Side-chain replacements in a minibinder against an OsmC family protein

The target was an OsmC family protein from Eubacteriales: MITASQTKTPYCVTITNGDTSVYSDVAKERGGKEKAFRPHEFLCAAYASCFHITLCKLLDKEKLSYEQVIVSVDLDRSVEGQTKFLYQCEIIGAIENAKKEELMKKASRCPIGLSLEQTILFEPFN

The starting binder was: QRLSREERRRLFRDFFRRINRFSSAVDAIAARLSGEARRRLYRAQSAIVQAARDAYARLRRRRRRQ

Every structure and binding outcome below came from computation, not experiment.

Following p.Arg9Glu, p.Asn20Leu, p.Ser46Thr and p.Arg60Tyr in the binder, the predicted complex was less stable. No reliable pose emerged, and no single replacement could be blamed. Arg9 and Arg60 had formed salt bridges with target Asp76 and Asp74, which neither new residue could reproduce.

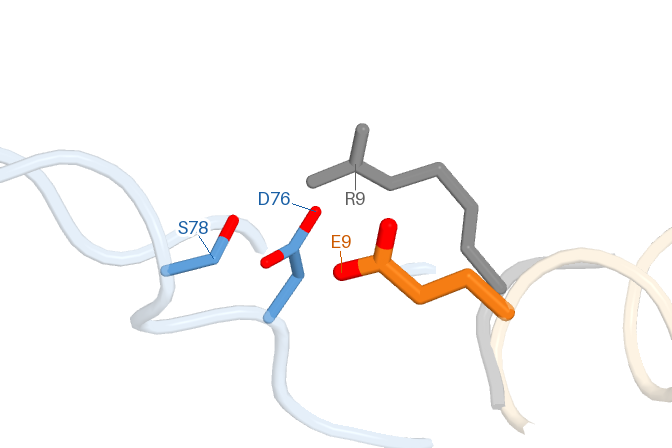
Binder p.Arg9Glu, overlaid on the earlier pose beside Asp76 and Ser78, with the old side chain gray, the new one orange and target residues blue. In every panel, a dashed line is a polar contact in that particular model; the text follows the consensus of the predictions, so the two can differ.

The predicted effect of p.Arg39Gln on binding was negative. This variant also lacked a dependable pose. Arg39, in the binder's second helix, had only grazed target Glu67, so its contacts did not explain the result.

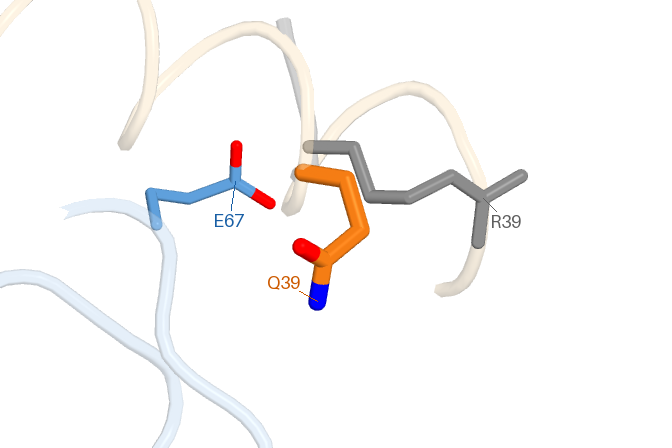
Binder p.Arg39Gln, overlaid on the earlier pose near target Glu67.

Together, p.Arg5Gln and p.Ile19Met improved predicted affinity. Both lay in the first helix. Gln5 rested against target Ser78 as arginine had, Met19 made no lasting contact, and binder Asp27 lost its salt bridge to target Lys100. The contacts offered no clear reason for the gain. This variant became the working design.

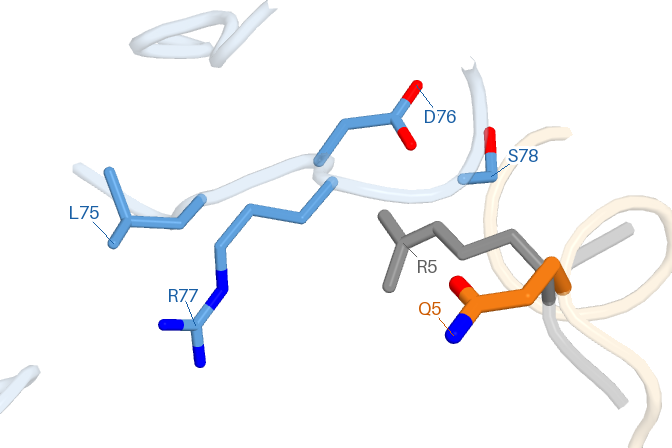
Binder p.Arg5Gln with target Leu75, Asp76, Arg77 and Ser78.

When p.Ser23Val was examined, predicted binding was diminished. Ser23 had hydrogen-bonded to target Glu90, which valine cannot do. With the variant's pose uncertain, that loss was only a possible cause, in this particular background.

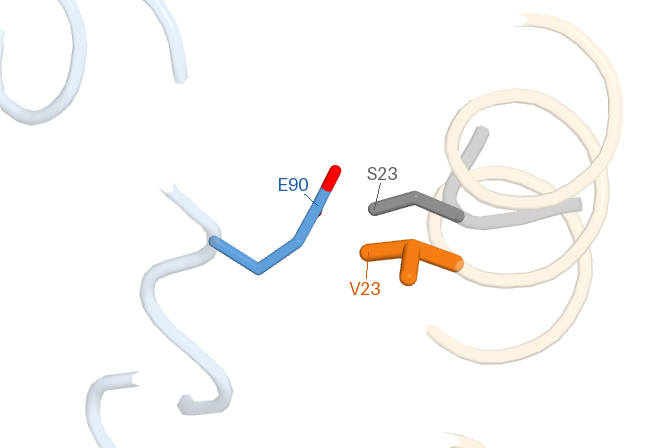
Binder p.Ser23Val beside target Glu90.

Computationally, the binder carrying p.Arg9Thr bound more favorably than the working design. Arginine had formed a salt bridge with target Asp76 and a hydrogen bond with Ser78. Threonine hydrogen-bonded to Asp76 and touched Leu86, a mixed polar and nonpolar site that probably suited its hydroxyl and methyl groups. Binder Gln5 also gained a hydrogen bond to the backbone of target Leu75. The replacement was kept.

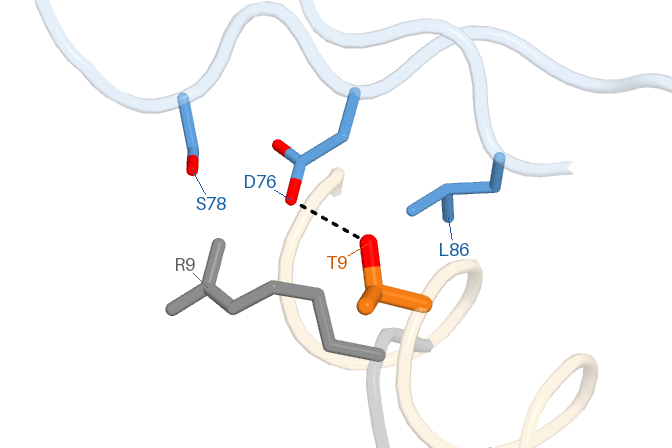
Binder p.Arg9Thr with target Asp76, Ser78 and Leu86.

The variant combining p.Phe12Trp, p.Phe16Asn, p.Arg38Tyr and p.Tyr42Ile was predicted to be a far weaker binder. Trp12 shifted from target Asp74 toward Ser72 and Gln88, and Asn16 lost contact with Ser72. Tyr38 gained a hydrogen bond to the target's Ala94 backbone, but Ile42 kept only Glu67, giving up Ile92, Gly93 and Ala94. Losing the rings at 16 and 42 plausibly left the target's strands less well covered, although the individual effects were not separable.

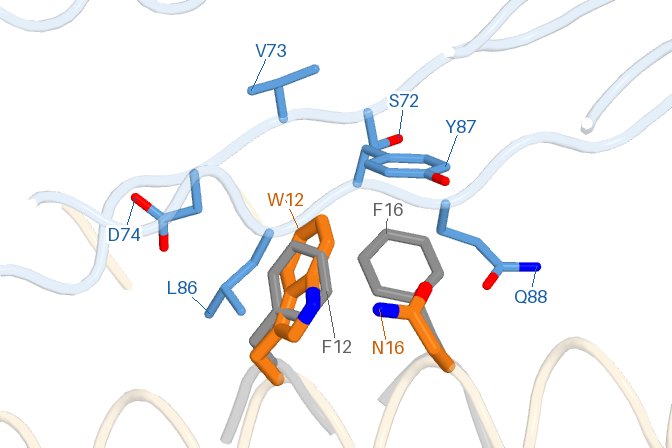
Binder p.Phe12Trp and p.Phe16Asn with target Ser72, Asp74, Leu86, Tyr87 and Gln88.

Following p.Arg60Lys, the modelled complex was less stable. Lysine preserved the second helix's salt bridge to target Asp74, but binder Gln5 and Tyr42 lost their hydrogen bonds to the target backbone. Charge alone was apparently insufficient, and arginine's longer reach and broad guanidinium group may have positioned the binder better.

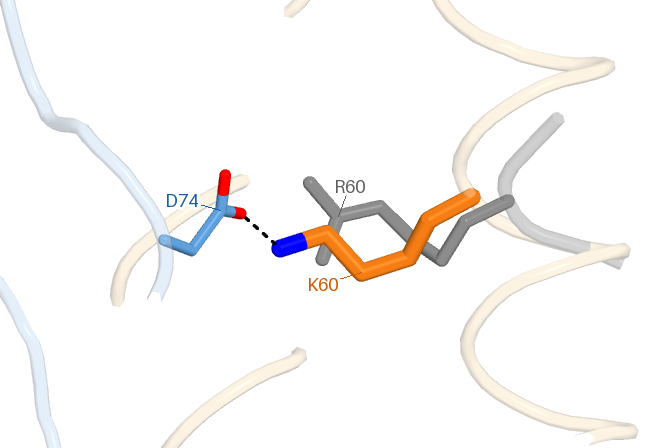
Binder p.Arg60Lys beside target Asp74.

The predicted effect of p.Phe16Thr was strongly negative. The ring had lain across target Ser72 and Gln88, whereas threonine reached only Gln88. Binder Asn20 also lost its hydrogen bond to Gln88. This isolated replacement suggested that a broad, flat side chain was needed here, even over polar target residues.

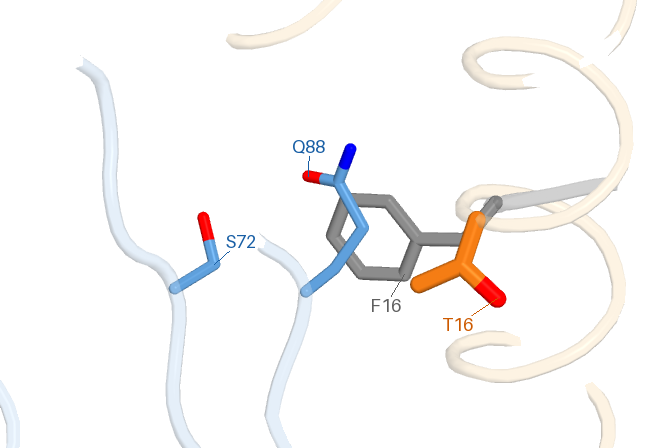
Binder p.Phe16Thr with target Ser72 and Gln88.

The replacement p.Asp27Phe weakened predicted affinity. Asp27, in the first helix, had regained its salt bridge to target Lys100. Phenylalanine traded this for contact with target Ile95, and binder Gln5 lost its hold on target Leu75 and Asp76. A bulky nonpolar ring seemed ill suited to this partly charged site.

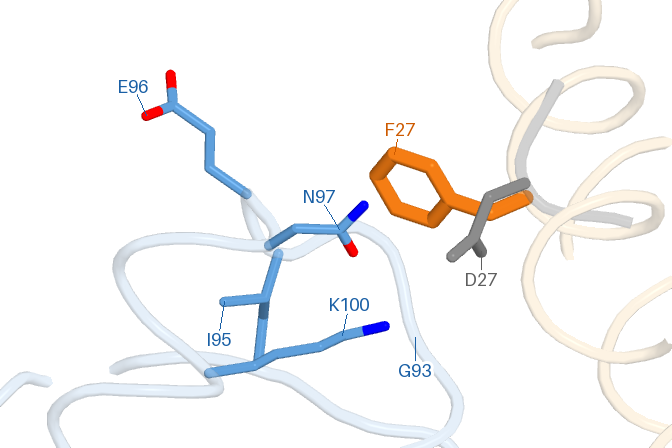
Binder p.Asp27Phe with target Gly93, Ile95, Asn97 and Lys100.

When p.Phe16Thr was examined with p.Ser24Asn, predicted binding was greatly diminished. Neither residue at binder position 24 engaged the target steadily. Thr16 again missed target Ser72, and binder Ser23 and Gln45 lost their hydrogen bonds to target Glu90. The missing ring was the likely cause, given its effect alone.

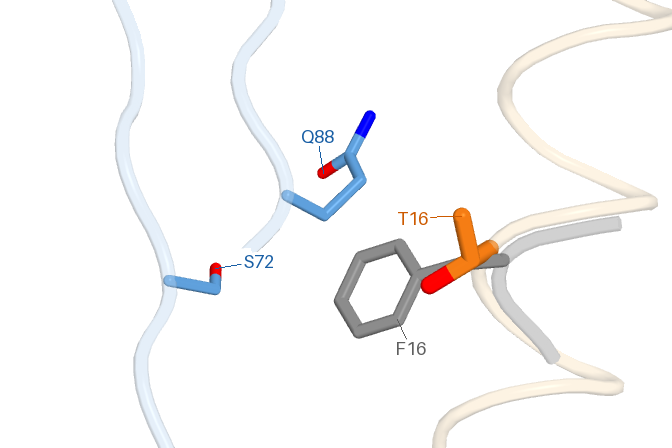
Binder p.Phe16Thr shown with target Ser72 and Gln88.

Computationally, the binder carrying p.Ser23Val, p.Arg53Val, p.Tyr56Phe and p.Leu59Glu bound more favorably than the working design. Ser23 and Arg53 gave up their polar bonds to target Glu90, and Arg53 also those to Ser72 and Gln88. Both valines made only glancing contact, and positions 56 and 59 made no steady contact. However, binder Met19 now met target Glu90, Phe12 met Gln88 and Ser46 met Gln68. Removing the long arginine may have let the helices settle differently, which could explain why Val23 was now tolerated. No replacement could be credited alone, and all four were carried forward.

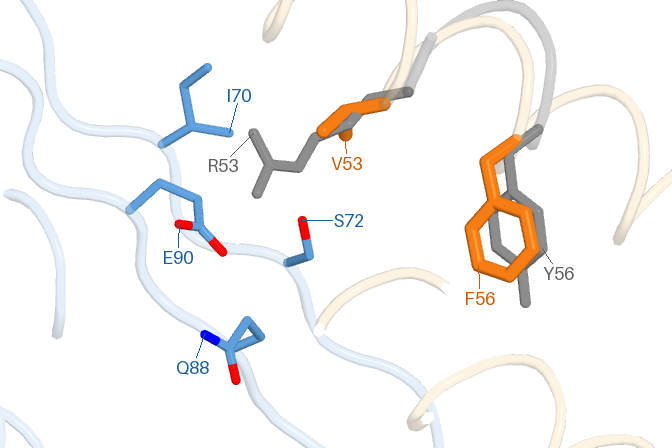
Binder p.Arg53Val and p.Tyr56Phe with target Ile70, Ser72, Gln88 and Glu90.

The variant with p.Phe16Gln, p.Ser46Gln, p.Arg61Gln and p.Arg65Trp was predicted to be a much weaker binder. It could not be placed reliably on the target. It lacked the Phe16 ring, whose loss had been costly before, and Arg61, which had bonded to target Glu41 and the Ala36 backbone. Any of the replacements could have contributed.

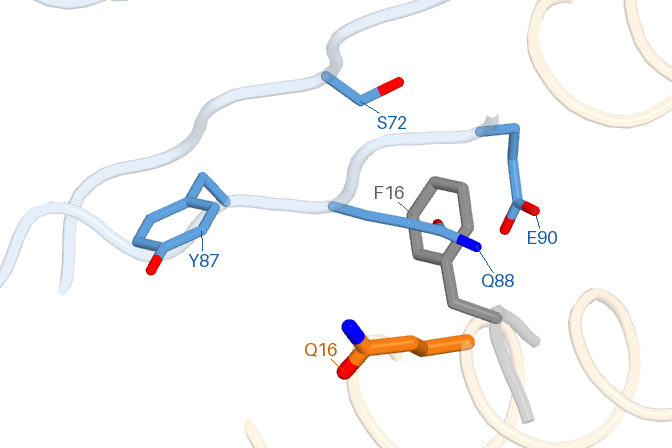
Binder p.Phe16Gln with target Ser72, Tyr87, Gln88 and Glu90.

Following p.Tyr42Phe, the predicted complex was about equally stable. Phenylalanine covered target Glu67, Ile92, Gly93 and Ala94 just as tyrosine had. The working design had already lost the hydrogen bond from Tyr42 to Gly93, so the ring appeared sufficient. Tyrosine was retained.

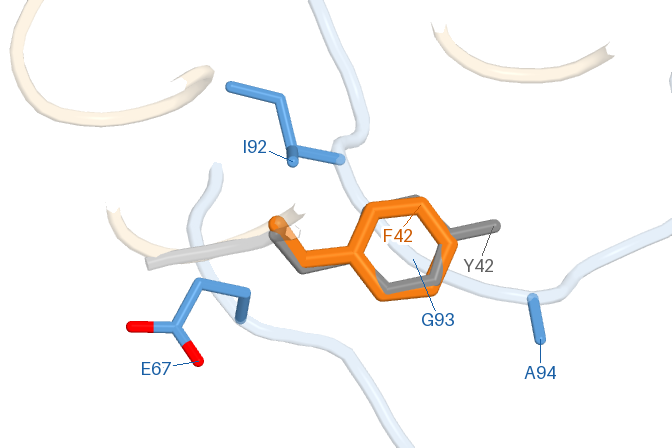
Binder p.Tyr42Phe with target Glu67, Ile92, Gly93 and Ala94.

The predicted effect of p.Asp27Gln was roughly neutral. A hydrogen bond to the backbone of target Ile95 replaced the salt bridge to Lys100. Taken with the phenylalanine variant, this suggested that polarity mattered more here than charge. Aspartate stayed.

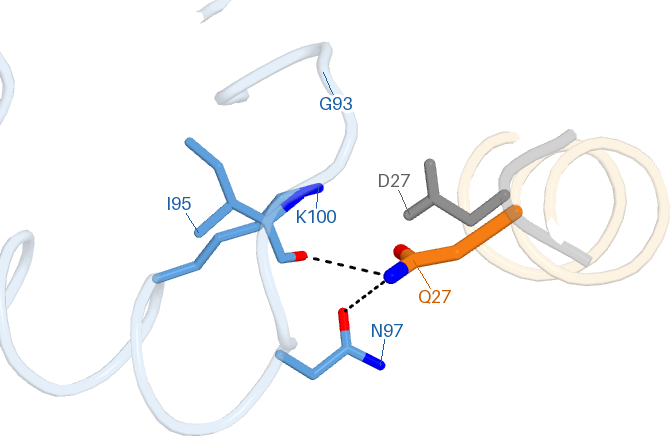
Binder p.Asp27Gln with target Gly93, Ile95, Asn97 and Lys100.

The replacement p.Arg65Leu left predicted affinity essentially unchanged. Arg65, at the end of the second helix, had sat near the like charge of target Arg38, while leucine made no lasting contact. Any repulsion there was probably minor, and the replacement was not adopted.

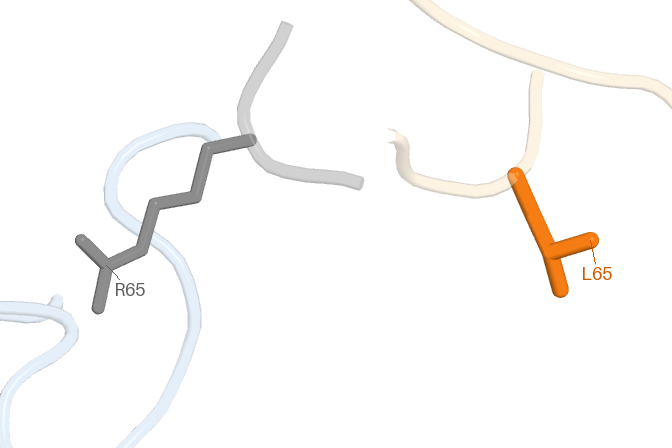
Binder p.Arg65Leu, with the old binder overlaid on the new pose and no target residue close enough to draw.

When p.Asn20Arg was examined, predicted binding was enhanced. Asparagine had hydrogen-bonded to target Gln88. Arginine instead formed salt bridges with Glu90 on a strand and Glu101 on a helix, and hydrogen-bonded to the Cys89 backbone. Its length and positive charge seemed well matched to this acidic site. Binder Val23 and Val53 also settled against target Glu90 and Ile70, respectively. This became the working design.

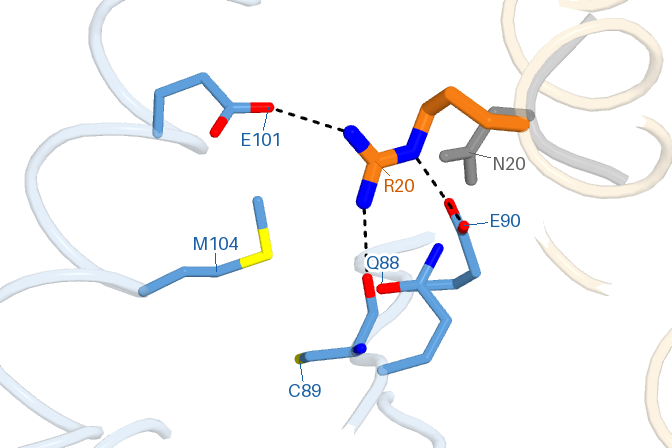
Binder p.Asn20Arg with target Gln88, Cys89, Glu90 and Glu101.

Computationally, the binder carrying p.Arg21Glu and p.Gln50Leu bound comparably to the working design. Position 21 had no steady contact with either charge. Leu50 leaned on target Ile70 as glutamine had, so the added hydrophobicity brought no evident benefit. Neither replacement was kept.

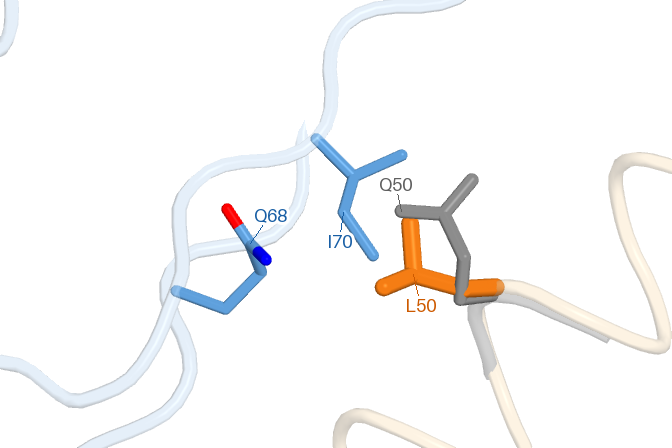
Binder p.Gln50Leu with target Gln68 and Ile70.

The best design carried p.Arg5Gln, p.Arg9Thr, p.Ile19Met, p.Asn20Arg, p.Ser23Val, p.Arg53Val, p.Tyr56Phe and p.Leu59Glu. It was predicted to bind far better than the starting binder, with a confidently modelled interface. Its sequence was: QRLSQEERTRLFRDFFRRMRRFVSAVDAIAARLSGEARRRLYRAQSAIVQAAVDAFARERRRRRRQ

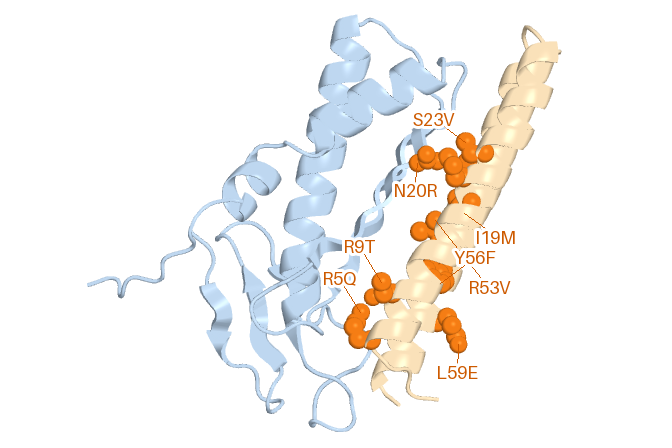
The whole final complex, with the target pale blue, the binder pale orange and side chains differing from the start as orange spheres.

Overall, the predictions favored aromatic rings lying over the target's strands. Binder Phe16, over target Ser72 and Gln88, had the clearest support. Phe12 covered Asp74, Leu86 and Tyr87, though it was never replaced alone, and either tyrosine or phenylalanine served at position 42, around Ile92. Among polar contacts, the predictions favored binder Arg20 at target Glu90 and Glu101, Arg60 at Asp74, Thr9 between Asp76 and Leu86, and aspartate or glutamine at position 27. Valines at 23 and 53 were supported only as part of a combination. The predictions argued against smaller polar residues at 16, phenylalanine at 27, lysine at 60 and, for reasons that remained unclear, glutamine at 39.